# Substitutions in a minibinder against a sulfur carrier protein

The surface this binder covers is a patch of strands and adjoining loops, rich in nonpolar side chains, with several charged residues and a short stretch of helix alongside. It belongs to the molybdopterin synthase sulfur carrier subunit from Neptunomonas. All structures and binding effects described here are computed predictions, not measurements.

Target sequence: MIQLVFFASVREQLGRSEYQVAHCGGITVDELLTLVAQELGENAANLFADANLLVAINQEMAARTDKVNDSDEVAVFPPVTGG

Starting binder, 94 residues: SERREFKRLLFFLKLIKKEVKKAKDENSMENIVKIISQTLGQTDSEEIKKFAKKLGKEANEAVKKGNDVEEFRKAIIAFIKRLKKFILMLMNNQ

Two binder helices make the contacts. Helix 1 sets R8, F11, F12, L15 and E19 against a region that includes target F7 and F77. Helix 2 runs from N31, beside target V80, to Q42, beside target A8 and R11. Each round begins from the best design so far, and only improvements are carried forward.

## Round 1: E19A

The predicted affinity of the E19A variant, set against the starting design, comes out behind. Binder E19 lies against target L54 and V80, whereas alanine reaches only V80. Glutamate's carbon stem probably supplies useful nonpolar contact despite its charged tip.

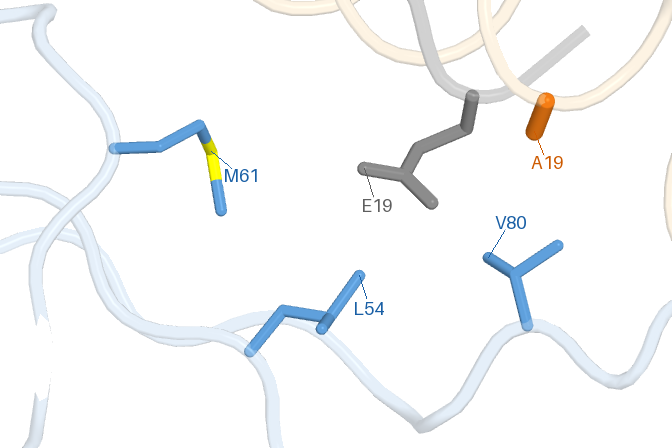
E19A is shown near target L54, M61 and V80, with the old side chain gray, the new one orange and target residues blue. The close-ups each come from a single predicted structure, whose polar contacts are dashed; the text goes by what most predictions agree on, which may be fewer bonds.

## Round 2: R4A+Q38N

The R4A+Q38N variant is predicted to be a far weaker binder than the starting design. Binder R4 only grazes target Q3 and E18, while Q38 rests on target A8 and S9 and hydrogen-bonds to the S9 backbone. Asparagine may be too short for that arrangement, but the variant cannot be placed reliably on the target, and neither substitution can be blamed alone.

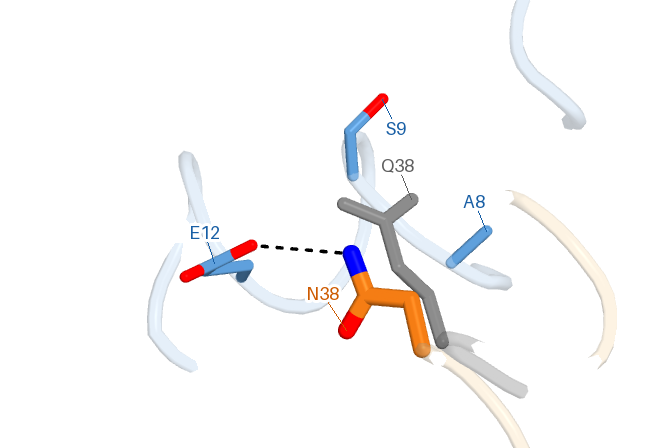
Q38N is shown beside target A8, S9 and E12.

## Round 3: F12Y

F12Y yields a much looser binder in the prediction. Binder F12 nestles against target F7 and F77; with tyrosine, no dependable bound arrangement emerges. The added hydroxyl may be costly to bury among aromatic rings without a hydrogen-bonding partner.

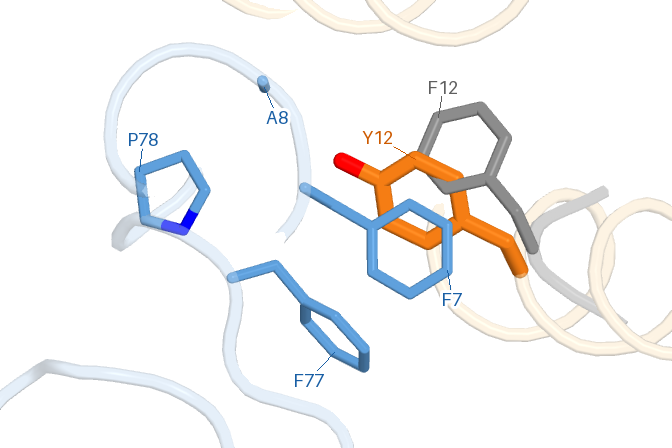
F12Y is shown with target F7, A8, F77 and P78.

## Round 4: I16F

The computed affinity of the I16F variant comes out ahead of the starting design's. Binder I16, in helix 1, has no consistent target contact, but phenylalanine reaches target F77, plausibly extending the aromatic cluster. Elsewhere, binder Q42 gains a hydrogen bond to target E12, and binder E19 loses contact with target L54. I16F is carried forward.

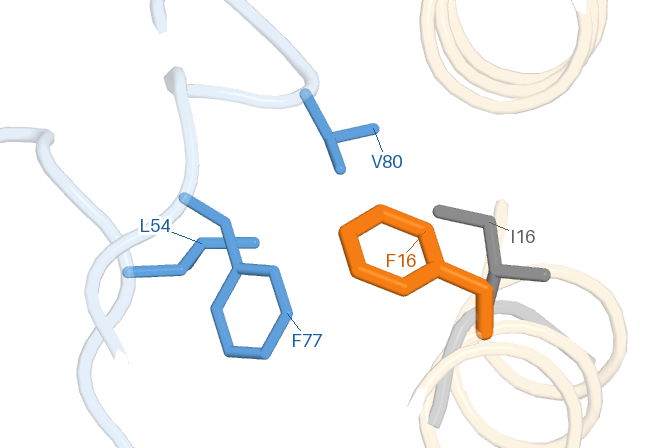
I16F is shown with target L54, F77 and V80.

## Round 5: R4L+Q42M

The R4L+Q42M variant is modelled as a weaker binder than the best design so far. Binder Q42 hydrogen-bonds to target E12 and the A8 backbone, and through its own backbone to target R11. Methionine touches R11 and E12 but makes none of these bonds, while leucine at binder position 4 gives up a marginal contact with target E18. The lost bonds seem the likelier cause, though the pairing leaves this open.

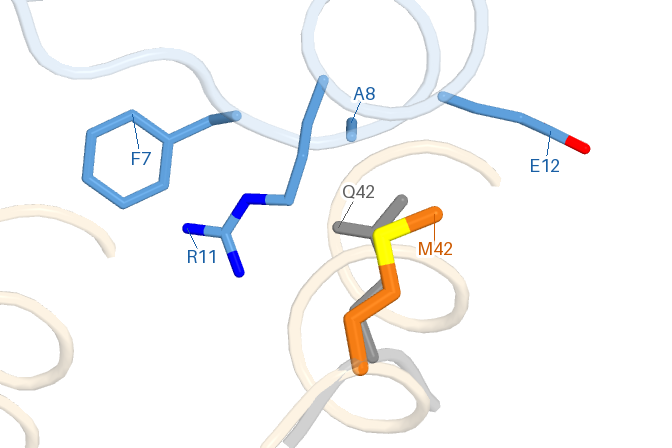
Q42M is shown among target F7, A8, R11 and E12.

## Round 6: F12W+S28Q

F12W+S28Q is expected to yield a far looser binder. Beforehand, binder F12 sits against target F7 and F77, and S28 skims target V80 and T81; afterwards, the binder's placement is uncertain. Together with F12Y, this suggests little room for more than phenylalanine, although S28Q may contribute.

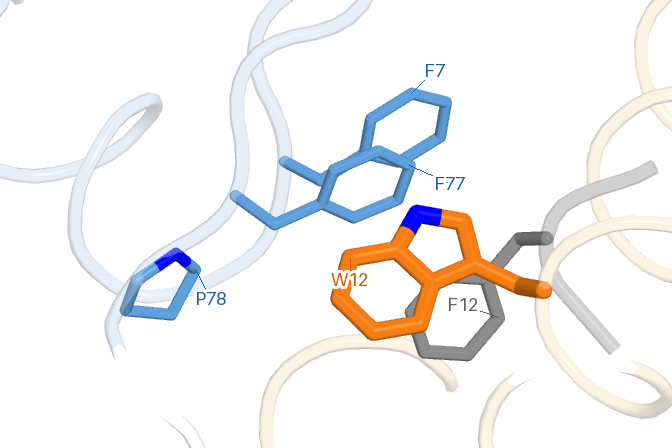
F12W is shown near target F7, F77 and P78.

## Round 7: T39D

In predicted affinity, the T39D variant falls far behind the best design so far. Binder T39 leans on target F7. Aspartate keeps that contact and adds a hydrogen bond to the target A8 backbone and a salt bridge to target R11. Neighbouring contacts shift, with some gains, but binder Q38 and Q42 lose their bonds to target S9 and E12, respectively. Stripping water from a carboxylate beside F7 may cost more than the new bonds repay.

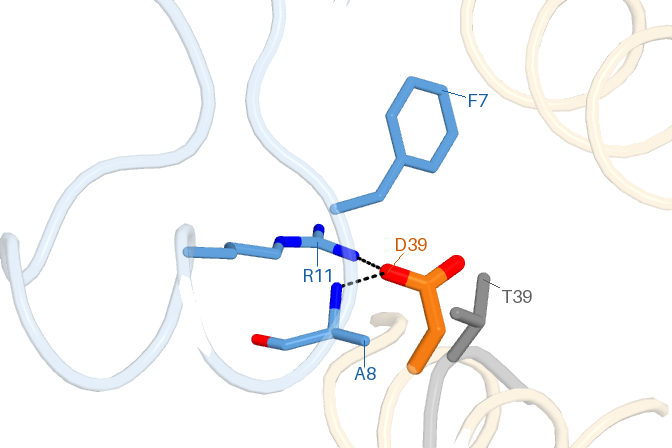
T39D is shown with target F7, A8 and R11.

## Round 8: L15Y+I35R

The L15Y+I35R variant is computed to be a much weaker binder. Binder L15 contacts target M61 and F77, and I35 lies by target P78. The variant has no trustworthy bound structure. A bulky ring or a charge could each disrupt this nonpolar region, but their effects cannot be separated.

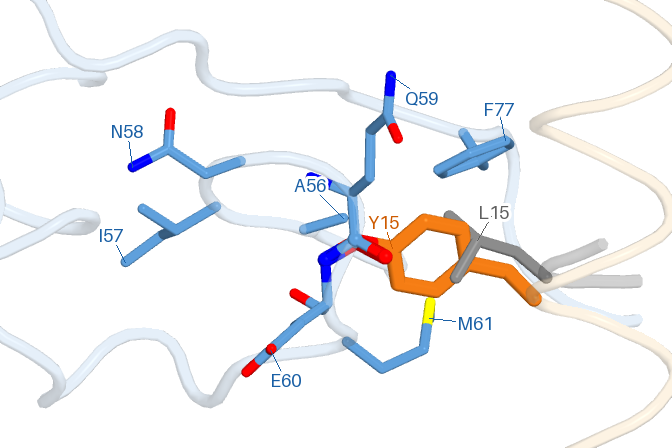
L15Y is shown near target residues including A56, Q59, M61 and F77.

## Round 9: Q38T

Q38T yields a binder predicted to be about equivalent to the best design so far, and is not kept. Threonine still touches target A8 but loses glutamine's contact and hydrogen bond with target S9. Binder Q42 also loses its bond to target E12. These bonds therefore seem dispensable, so their loss alone is unlikely to explain rounds 2 and 7.

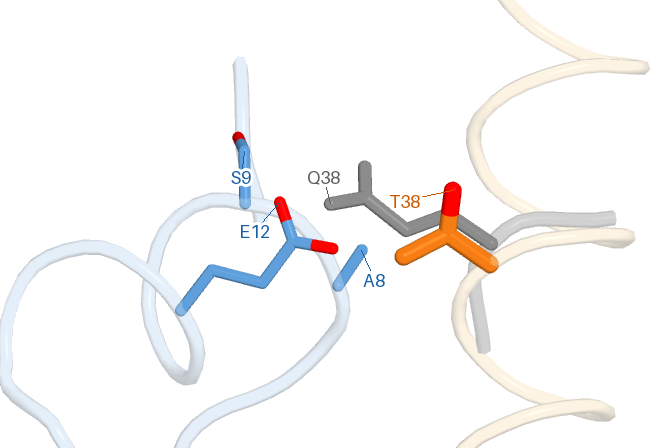
Q38T is shown beside target A8, S9 and E12.

## Round 10: I32V

The modelled affinity of the I32V variant comes out roughly even with the best design so far. Both side chains rest on target V80, suggesting that isoleucine's extra carbon adds little. The bond from binder Q42 to target E12 again disappears, and I32 stays.

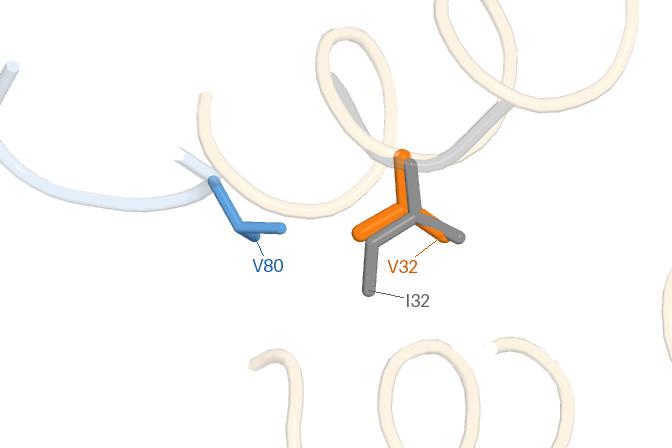
I32V is shown next to target V80.

## Round 11: R8Y

The R8Y variant is predicted to be a far weaker binder. Binder R8 lies on target V5 and forms a salt bridge with target E18. Tyrosine spreads over target V5, F7, Q59, E73 and A75 and hydrogen-bonds to E73, and further contacts appear elsewhere. Broader contact apparently cannot replace a positive charge beside these glutamates.

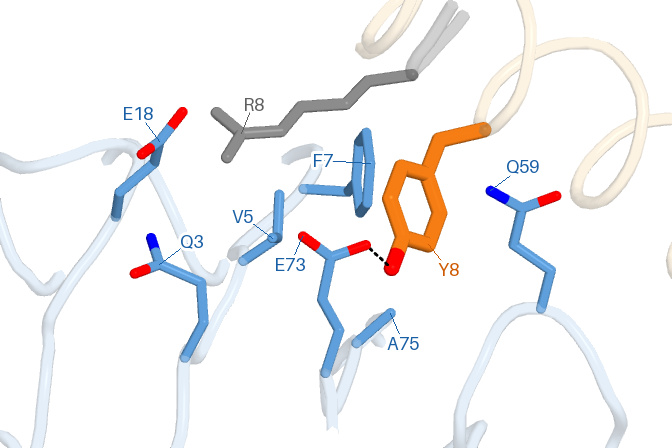
R8Y is shown among target residues including V5, F7, E18 and E73.

## Round 12: S28N

S28N leaves computed binding about where it was. Serine and asparagine alike only brush target V80 and T81, as fits a position at the rim of the interface. The substitution is not kept.

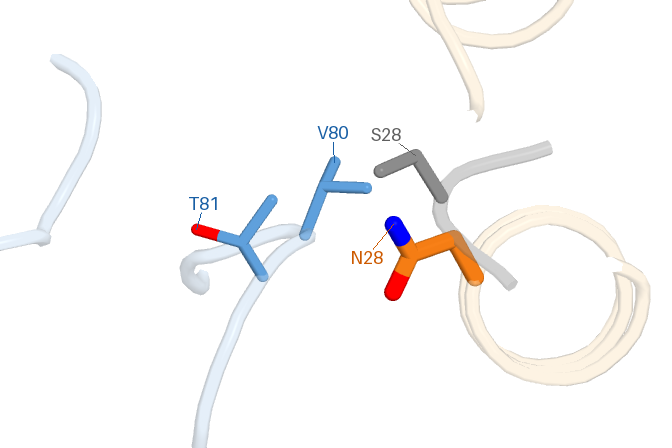
S28N is shown near target V80 and T81.

## Round 13: S28T+N31H

The predicted affinity of the S28T+N31H variant comes out ahead of the best design so far. Binder N31 hydrogen-bonds to the target V80 backbone; histidine instead bonds to the target P79 backbone and lies against V80. Binder T28 remains peripheral. Histidine's combination of bonding and packing is a plausible explanation, but neither substitution is tested alone. Both are carried forward with I16F.

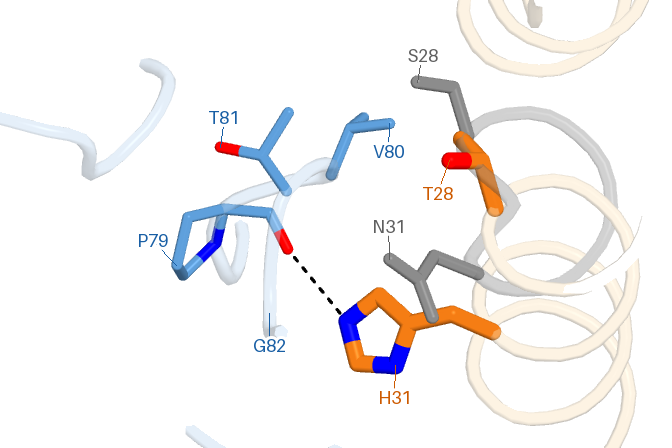
S28T+N31H is shown with target P79, V80, T81 and G82.

## Round 14: T39D

The T39D variant of this updated design is modelled as a far weaker binder. Aspartate trades threonine's contact with target F7 for contact with target A8, a bond to its backbone and a salt bridge to target R11. Despite gains elsewhere, binder Q42 loses its packing against A8 and its bond to target E12. The repeated result suggests that a negative charge suits this position poorly.

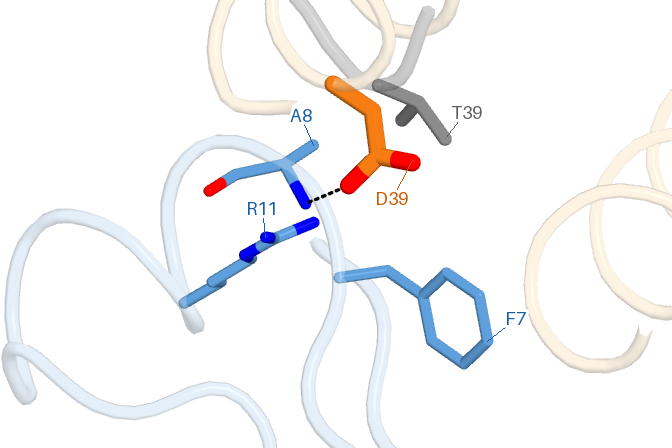
T39D is shown beside target F7, A8 and R11.

## Round 15: Q38T

Q38T, applied to the updated design, yields roughly equivalent predicted binding. Threonine touches target A8 and E12 in place of A8 and S9. The S9 backbone bond and binder Q42's bond to E12 are again lost at little apparent cost, and Q38 stays.

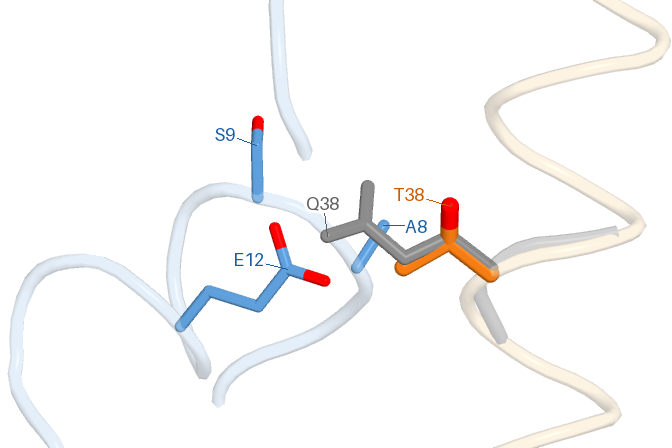
Q38T is shown with target A8, S9 and E12.

## Round 16: L15V

In computed affinity, the L15V variant moves ahead of the best design so far. Valine keeps leucine's contact with target M61 but no longer reaches target F77, while binder F16 gains contacts with target L54 and V80. The smaller side chain may let its aromatic neighbour settle more fully onto the target. L15V is carried forward.

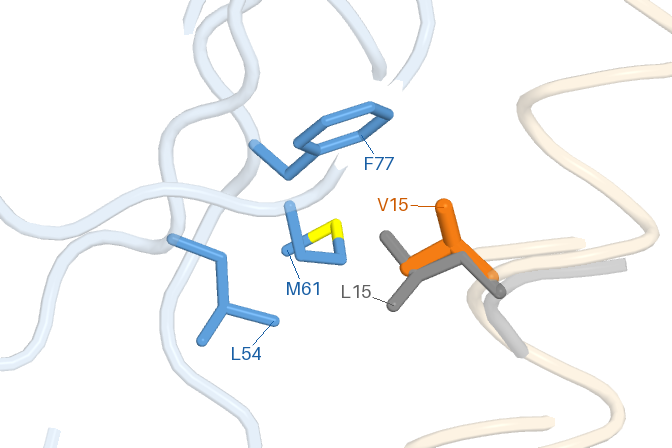
L15V is shown near target L54, M61 and F77.

## Round 17: R8H+I35V

The R8H+I35V variant is expected to be a much weaker binder. Binder R8 here forms salt bridges with target E18 and E73. Histidine, usually neutral, touches target V5 and F7 but offers only a hydrogen bond to E73 in their place. Binder position 35 contacts target P78 either way. Lost charge would fit the R8Y result, although I35V may share the blame.

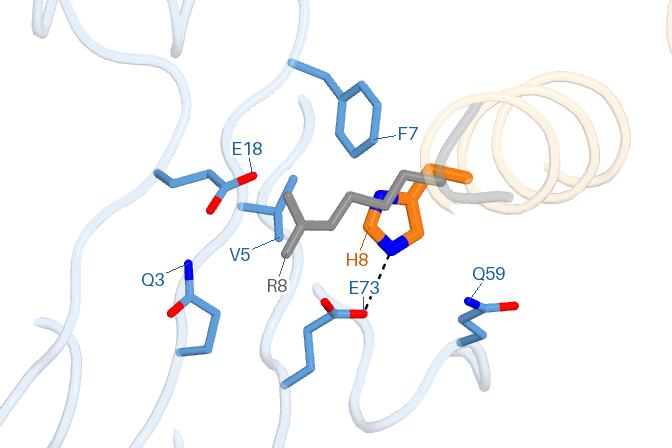
R8H is shown among target residues including V5, F7, E18 and E73.

## The final design: L15V+I16F+S28T+N31H

The overall best design comes from round 16 and is predicted to bind far better than the starting design, with a confidently modelled interface.

Final sequence: SERREFKRLLFFLKVFKKEVKKAKDENTMEHIVKIISQTLGQTDSEEIKKFAKKLGKEANEAVKKGNDVEEFRKAIIAFIKRLKKFILMLMNNQ

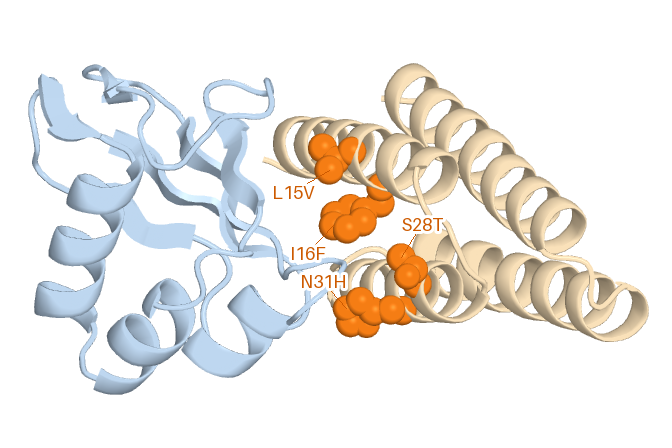
The final complex is shown with the target pale blue, the binder pale orange and side chains that differ from the start as orange spheres.

## What this target wants from a binder

The predictions favor a nonpolar centre on helix 1, with binder F11, F12 and F16 gathered around target F77. F12 also meets target F7, and F16 extends to target L54 and V80 when the smaller valine occupies binder position 15. On either side, they favor arginine at binder position 8, facing target E18 and E73, and glutamate over alanine at 19.

On helix 2, they favor histidine at 31 together with threonine at 28, near the target's V80 loop, threonine over aspartate at 39, and probably a hydrogen-bonding glutamine at 42. Position 32 accepts isoleucine or valine, and 38 glutamine or threonine.

They argue against enlarging binder F12, removing the charge at 8 or introducing aspartate at 39, and against the pairs L15Y+I35R and R4A+Q38N. Extra contacts seem to improve predicted binding only when the side chain's chemistry matches the surface beneath it.